Nanobody mutations against a phosphate ABC transporter substrate-binding protein

The target was a phosphate ABC transporter substrate-binding protein from Alteromonadales, possibly just one domain of it.

Target sequence: MKKLLILASALYLQAAFVQAEVVVIGNTSITSTLSASEVKNLFLGKRKSLPDGTKIAVIEQAKDSPVREAFHSKFTKKTQAQLSSYWTRLVFTGKGKMPEEVSNSEEIINMISTNPGLIGYIDSSEVTDGIVVLAK

The starting binder was a 120-residue nanobody: QVQLQESGGGLVQPGGSLRLSCTASESISSGKYAGWYRQISGKERELVARIYSYSRRTDYSDSVKGRFTITRDNTKNTVYLQMNSLKRGDTAVYYCNARIFIEFEFEDIWGQGTQVTVSS

Predicted starting complex, target first:
């Protein structure tokens, strides 16, 4: 009886952890995956092309999105305050432009599915046909 | 280059109605949003209504909520603004706008504008 209750509690904890997972997505025309370093460089504006030379632009979740916080914690290692400071400096010095923000995963998926040059991120539970996972 | 063409402006009495149309030279259904701004004489251009390309979510300025309705017909590449219960304060040039992805950047494109005059 007690061992069954402990196992059930462990399963609940693992399920909660999985629900917070973020994936990087792109158009189905992209045939390769990205390393964590490549994802970081793309989303910080340090690179504007995939390793094979294909040009891309990245899109962001809205600033209040938990998915955005999880993505940057995992891939860029920046808090939202650090990210804000980073982009403010790049924009002010003319070294970059802030990525477009899109607040709805449905919109992100559709924009990516119809625009081969777009890369974004969503919660893994929202992955559907019409896009490919580029990084986990 | 995508071009936007407005129509349906004109002179109307207070309390009257008009329907604005904006037709794109190419499909804009895969962009981010389309909508209407207006410029009241002596003021900056302001958002009136916006419809998002995929989700069909709509945004309205507080001054037009409940009176104006934005809709879209993707088969005609056209966005409509139904304007009911018009007031003298709605007198403005109305501009169609779309935000689309071109050459790896998001860009706002604009129509030439159509005059709406609410006067008795």
């Amino acid at each position: 009886m007690k061992k069954l209750l402990i196992l059930a509690s462990a399963l609940y904890l693992q399920a909660a952890f999985v629900q917070a997972e973020v994936v990087v997505i792109g158009n189905t025309s992209i045939t390769s995956t990205l390393s964590a370093s490549e994802v970081k460089n793309l989303f910080l504006g340090k690179r504007k092309s995939l390793p094979d030379g294909t040009k891309i632009a990245v899109i962001e979740q809205a600033k209040d999105s938990p998915v955005r916080e999880a993505f940057h914690s995992k891939f860029t290692k920046k808090t939202q305050a650090q990210l804000s400071s980073y982009w403010t400096r790049l924009v002010f010095t003319g070294k970059g432009k802030m990525p477009e923000e899109v607040s709805n995963s449905e919109e992100i998926i559709n924009m990516i599915s119809t625009n081969p040059g777009l890369i974004g991120y969503i919660d893994s539970s929202e992955v559907t046909d019409g896009i490919v996972v580029l990084a986990k | 280059q995508v071009q936007l063409q407005e129509s349906g402006g004109g002179l109307v009495q207070p309390g009257g109605s008009l329907r604005l149309s904006c037709t794109a030279s190419e499909s804009i259904s895969s962009g981010k949003y389309a909508g209407w701004y207006r410029q009241i004489s002596g003021k900056e251009r302001e958002l009136v209504a916006r419809i998002y390309s995929y989700s069909r979510r709509t945004d309205y300025s507080d001054s037009v909520k409940g009176r104006f309705t934005i809709t879209r017909d993707n088969t005609k590449n056209t966005v409509y603004l139904q304007m009911n219960s018009l007031k003298r304060g709605d007198t403005a040039v109305y501009y169609c706008n779309a935000r689309i992805f071109i050459e790896f950047e998001f860009e706002d494109i604009w129509g030439q504008g159509t005059q709406v005059t609410v006067s008795s």

The site on the target took in a helix (Glu107, Asn110, Met111), loops (including Lys97, Glu100 and Asn115) and hydrophobic strand residues (Ala57, Ile59, Leu118). Numbering is sequential along each chain, with no antibody scheme. Every structure and binding effect here was a computational prediction, not a measurement. Each design was built on and compared with the best one so far, the template.

1. K32G+R57A. Binder Lys32 (CDR1) had salt-bridged target Glu100 and hydrogen-bonded to the Glu101 backbone, while binder Arg57 (CDR2) had salt-bridged target Glu107. The pair was expected to lower affinity and was dropped. Gly32 only grazed the target and Ala57 made no steady contact. New hydrogen bonds from the CDR2 backbone to Glu107 apparently could not make up for the lost charge pairs.

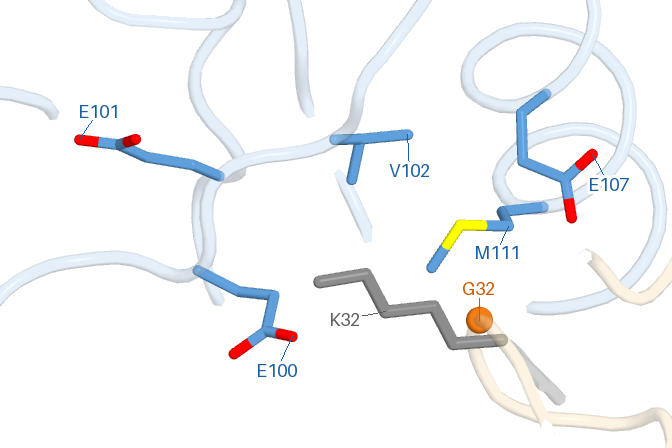
K32G near target Glu100, Glu101 and Glu107, with the old side chain gray, the new one orange and target residues blue. The close-ups each come from a single predicted structure, whose polar contacts are dashed; the text goes by what most predictions agree on, which may be fewer bonds.

2. S55H+R99N. Binder Ser55 (CDR2) had hydrogen-bonded to target Glu107, and binder Arg99 (CDR3) had salt-bridged target Glu100. Introduced into the template, these produced a predicted loss in binding and were discarded. His55 lay against Glu107 without the hydrogen bond, Asn99 hardly reached Glu100, and binder Arg57 lost its salt bridge too. Weaker pairing with both glutamates was the likely cost.

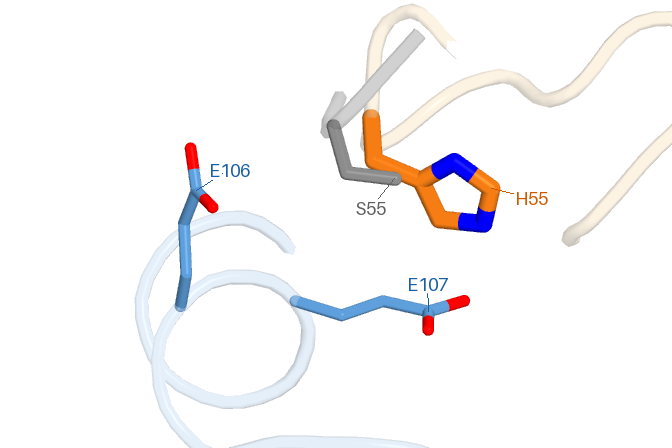
S55H beside target Glu106 and Glu107.

3. S30N+F104L. The backbone of binder Ser30 (CDR1) had hydrogen-bonded to target Asn115, and binder Phe104 (CDR3) had rested on target Lys55, Ile56 and Gly117. The pair was computed to be about binding-neutral, so the template stood. Both new residues kept those contacts, suggesting that position 104 could manage without an aromatic ring.

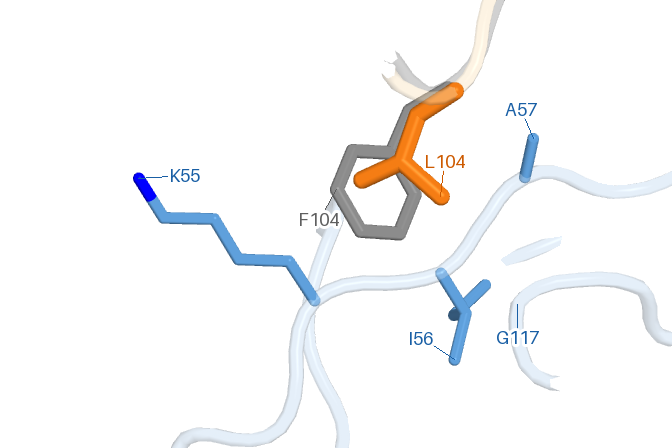
F104L with target Lys55, Ile56, Ala57 and Gly117.

4. K32H+I100V. Binder Lys32 had paired with target Glu100, whereas binder Ile100 (CDR3) had no steady contact. This combination was expected to raise affinity and became the template. His32 hydrogen-bonded to Glu100 and packed against it, Val102 and Met111, while binder Tyr54 gained hydrogen bonds to target Asn110 and Asn115. An imidazole plausibly suited this partly acidic, partly hydrophobic spot. Val100 made no steady contact, though an indirect contribution remained possible.

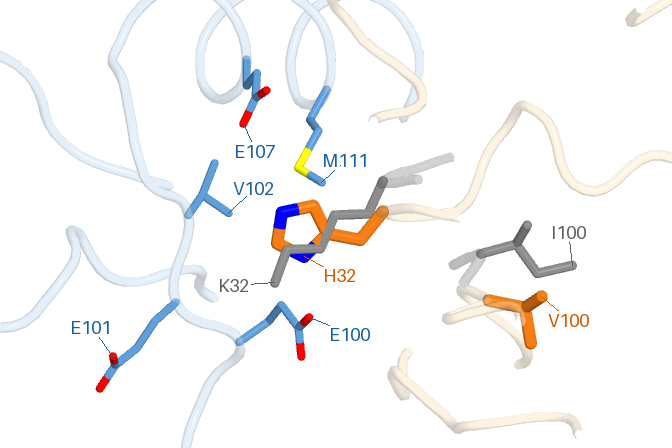
K32H+I100V with target Glu100, Val102 and Met111.

5. F101G+F106Y. In CDR3, binder Phe101 had covered target Ala57, Asn115 and Leu118, and binder Phe106 had nestled against target Ile59, Glu100, Met111 and Leu118. These mutations produced a large predicted loss in binding and were rejected. No reliable pose emerged. Removing one ring and putting a hydroxyl on the other could each have spoiled the hydrophobic packing.

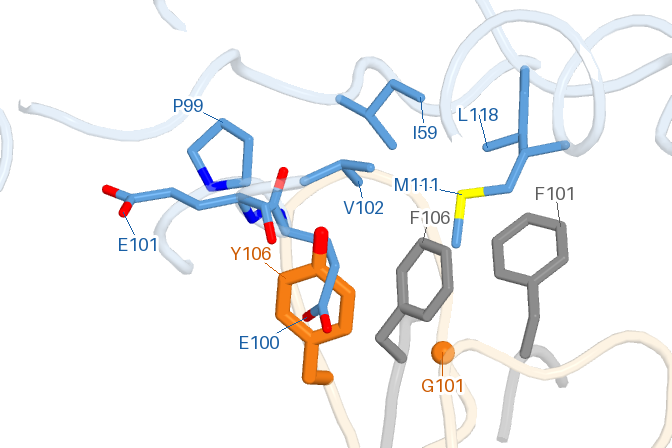
F101G+F106Y overlaid on the template's pose, near target Ile59, Met111 and Leu118.

6. R57L+R99E. Binder Arg57 had hydrogen-bonded to target Ser103 and salt-bridged Glu107, and binder Arg99 had paired with target Glu100. The combination was a large predicted loss for binding and went no further. The complex could not be placed with confidence. Leucine cannot form a salt bridge, and a glutamate at 99 would probably repel Glu100.

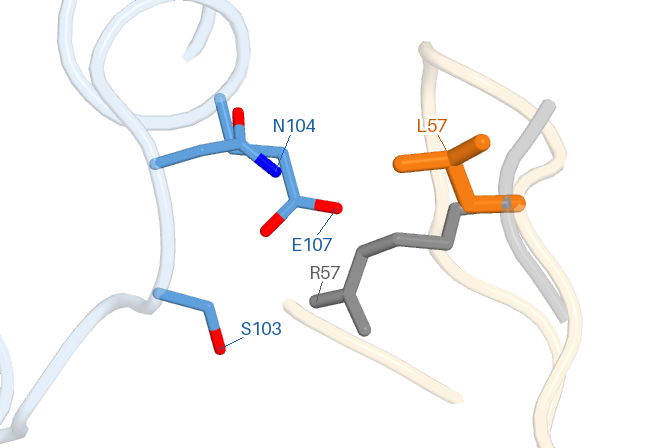
R57L overlaid on the template's pose, near target Ser103, Asn104 and Glu107.

7. H32F+E105G. Binder His32 had hydrogen-bonded to target Glu100, and binder Glu105 (CDR3) had salt-bridged target Lys97. The pair was expected to lower affinity sharply and was set aside. Again there was no trustworthy pose. Phenylalanine lacks histidine's polar nitrogens, while glycine removes a charge and may loosen the loop, so either could have been responsible.

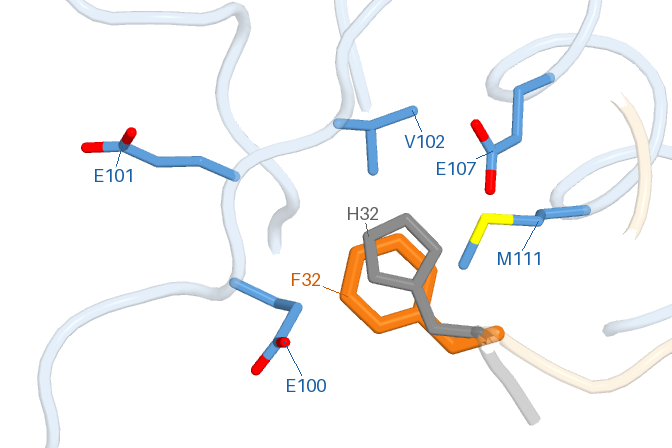
H32F near target Glu100, Val102 and Met111.

8. Y33I+F104Y. Binder Tyr33 (CDR1) had only brushed target Glu100, while binder Phe104 had lain on target Lys55, Ile56 and Gly117. Together they produced a modelled loss in binding, leaving the template in place. Tyr104 kept the same partners and Ile33 had no steady ones. CDR2 contacts shifted, with binder Tyr54 trading hydrogen bonds to target Asn110 and Asn115 for one to Glu107. Tyr33 may have helped position the neighbouring loops.

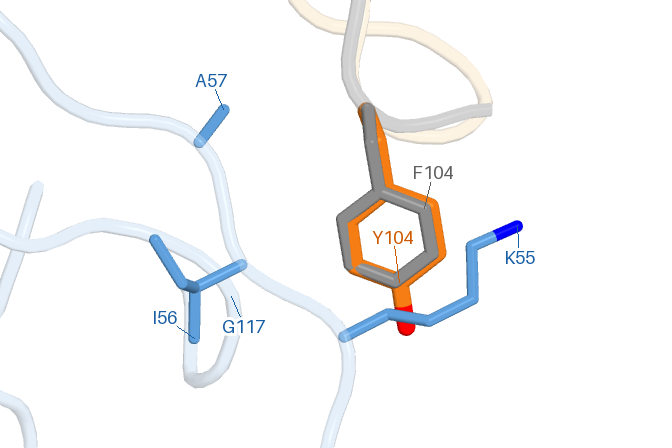
F104Y with target Lys55, Ile56 and Gly117.

9. S30D+F104Y. In this template, binder Ser30 had only skimmed target Asn115, and binder Phe104 had sat on the Lys55 to Ile56 stretch and Gly117 of the target. The pair was predicted to be roughly binding-neutral and was not adopted. Asp30 made only glancing contact with Thr114 and Asn115, and Tyr104 packed as phenylalanine had. That pointed to Y33I as the likelier problem in design 8.

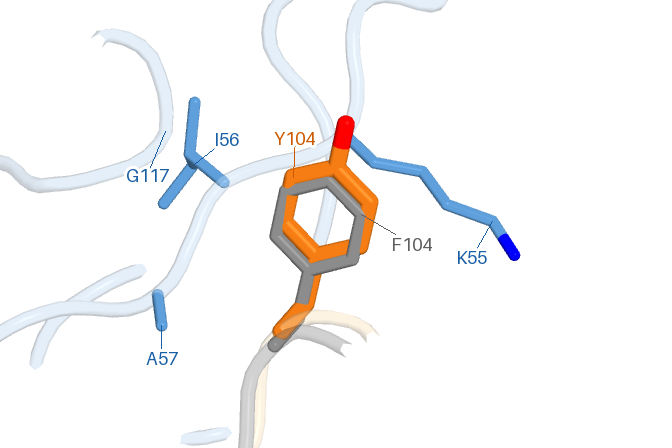
F104Y beside target Lys55, Ile56, Ala57 and Gly117.

10. S30N+Y54H. Binder Ser30 had grazed target Asn115. Binder Tyr54 (CDR2) had packed against target Glu107, Asn110 and Met111, with hydrogen bonds to Asn110 and Asn115. The pair was expected to raise affinity and became the template. His54 kept the packing and the backbone bond to Asn110, while Asn30 took over Asn115, bonding through both backbone and side chain. Since S30N had brought no net gain in design 3, it may have needed a smaller neighbour at 54.

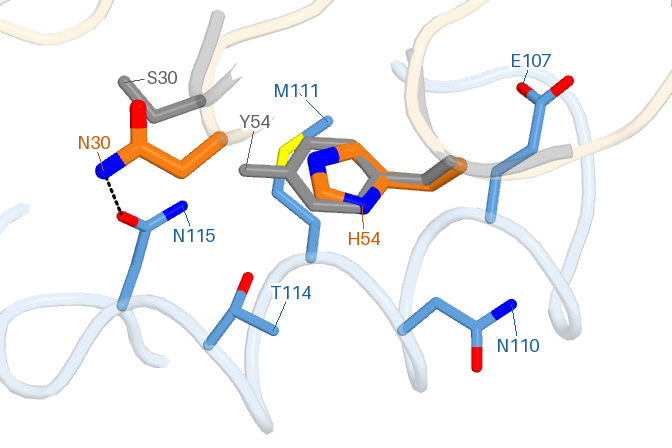
S30N+Y54H with target Glu107, Asn110, Met111 and Asn115.

11. Y52H+F104G. Binder Tyr52 (CDR2) had leaned on target Glu107, and binder Phe104 had covered target Lys55, Ile56 and Gly117. In the template, these produced a computed loss in binding and were dropped. His52 still met Glu107, but Gly104 merely brushed Ala57, and binder Phe106 came off target Ile59. With leucine and tyrosine both tolerated earlier, position 104 probably needed bulk.

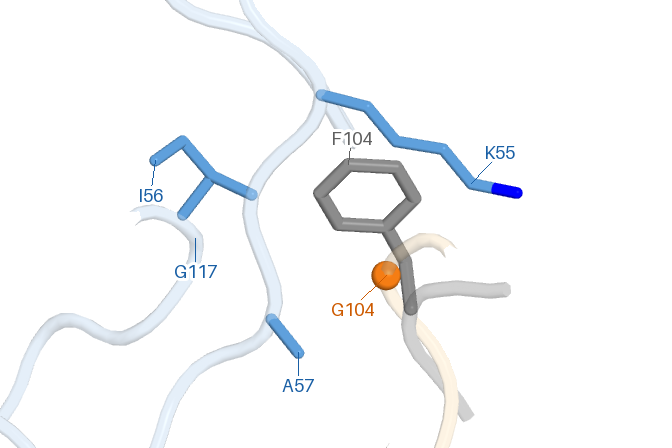
F104G near target Lys55, Ile56, Ala57 and Gly117.

12. Y52A+F101Y. Binder Tyr52 had packed against target Glu107, and binder Phe101 against target Ala57, Asn115 and Leu118. The combination was a predicted gain for binding and was carried forward as the template. Tyr101 kept the ring's contacts and added a hydrogen bond to the backbone of target Pro116. Ala52 scarcely reached Glu107, but binder Arg57 now packed against target Ser103. The new hydroxyl, extra room for Arg57, or both could have helped.

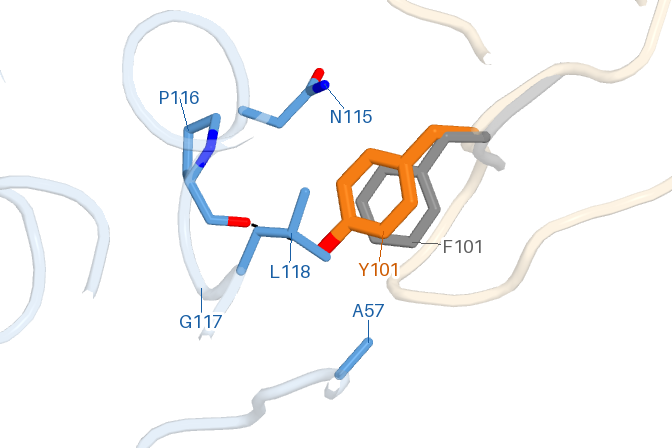
F101Y with target Ala57, Asn115, Pro116 and Leu118.

13. R57G+R99K. Binder Arg57 had engaged target Ser103 and Glu107, and binder Arg99 had salt-bridged target Glu100. The pair was expected to lower affinity and was not kept. Lys99 preserved its salt bridge, whereas Gly57 had no steady contact. Losing Arg57 was the likelier cause, and a new backbone hydrogen bond from binder Phe106 to target Lys97 did not appear to compensate.

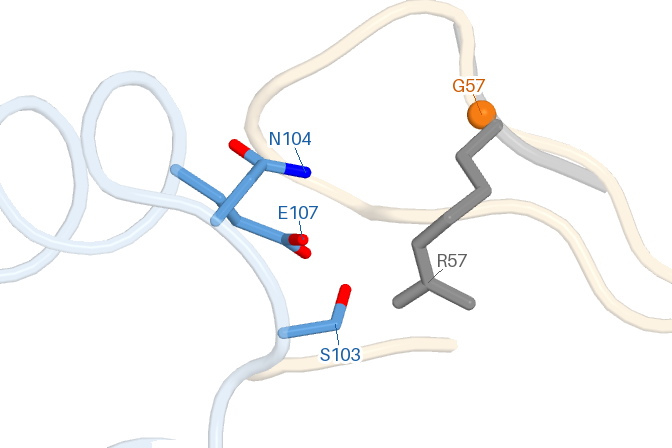
R57G near target Ser103, Asn104 and Glu107.

14. S55N+Y101M. Binder Ser55 had hydrogen-bonded to target Glu107, while binder Tyr101 had spanned target Ala57, Asn115, Pro116 and Leu118. These mutations produced a large predicted loss in binding and were rejected. Asn55 kept serine's contacts, but Met101 retained only Leu118, and binder His54 lost its bond to target Asn110. A flexible side chain was probably a poor substitute for the flat ring.

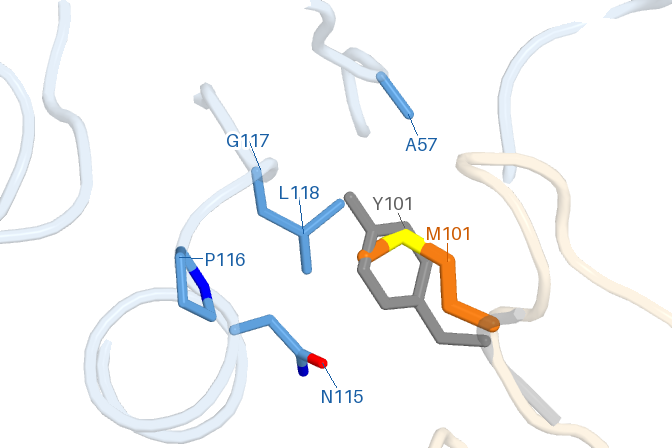
Y101M with target Ala57, Pro116 and Leu118.

15. G31A+H32L. Binder Gly31 (CDR1) had just brushed target Met111, and binder His32 had hydrogen-bonded to target Glu100 while packing on Val102 and Met111. The pair was a modelled loss for binding, so the template stayed. Ala31 still only grazed Met111. Leu32 kept the packing without the hydrogen bond, and binder Asn30 lost its bonds to target Asn115. Hydrophobic contact alone seemed insufficient at 32, although the added methyl at 31 might also have shifted the loop.

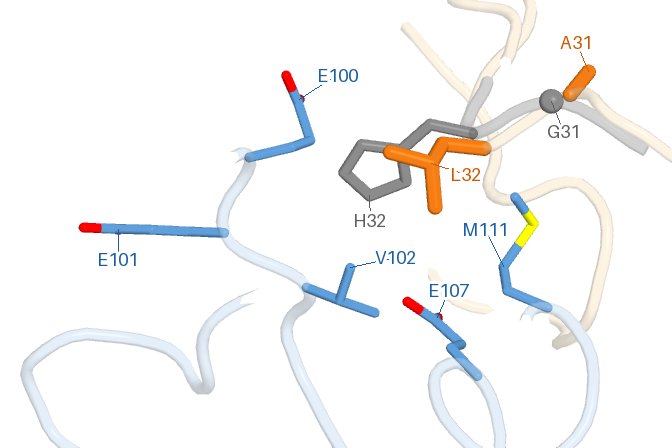
G31A+H32L with target Glu100, Val102 and Met111.

16. S55A+Y101W. Binder Ser55 had hydrogen-bonded to target Glu107, and binder Tyr101 to the backbone of target Pro116. This combination was expected to lower affinity and was discarded. Ala55 and Trp101 both kept their packing but lost those bonds, and binder Asn30 lost its side-chain bond to target Asn115. Either missing hydroxyl could have accounted for the result.

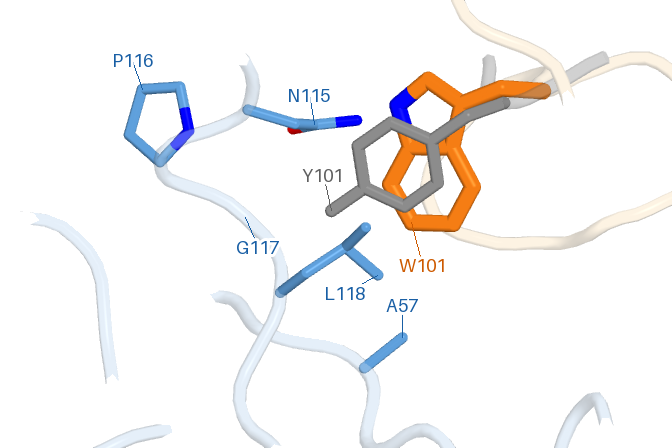
Y101W with target Ala57, Asn115, Pro116 and Leu118.

Design 12 was the best overall, carrying S30N+K32H+Y52A+Y54H+I100V+F101Y. It had a confidently modelled interface and was predicted to bind far better than the starting nanobody.

Final sequence: QVQLQESGGGLVQPGGSLRLSCTASESISNGHYAGWYRQISGKERELVARIASHSRRTDYSDSVKGRFTITRDNTKNTVYLQMNSLKRGDTAVYYCNARVYIEFEFEDIWGQGTQVTVSS

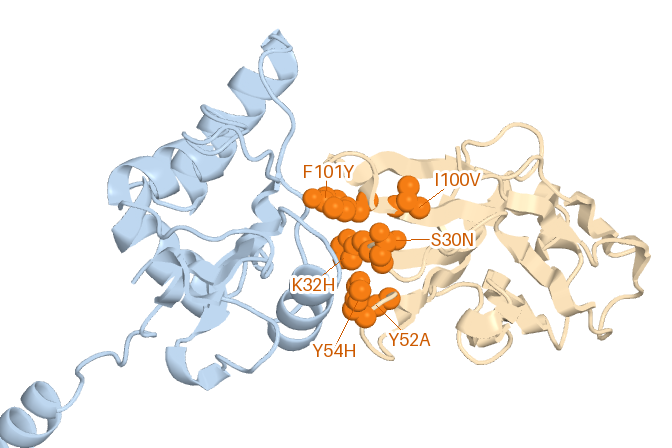
The whole final complex, with the target pale blue, the binder pale orange and side chains that differ from the start as orange spheres.

So what did this target want? Mutations always came in pairs, so the preference at any single position is an inference. Over the target's hydrophobic strand residues, the predictions favored rings in the binder: tyrosine at 101, which also reached the Pro116 backbone, and phenylalanine at 106. Binder position 104 accepted phenylalanine, leucine or tyrosine.

Around that patch they favored complementary charges, with binder Arg57 facing target Glu107, a positive residue at binder 99 facing target Glu100, and binder Glu105 facing target Lys97. They also favored residues that hydrogen-bond as they fit: binder His32 at target Glu100, Ser55 at Glu107, and Asn30 at Asn115, with His54 against the target helix. Binder position 52 could be as small as alanine.

The predictions argued against removing Arg57, making position 99 neutral or acidic, putting a purely hydrophobic residue at 32, losing the ring at 101 or shrinking 104 to glycine. More tentatively, they also disfavored replacing binder Tyr33 or Ser55.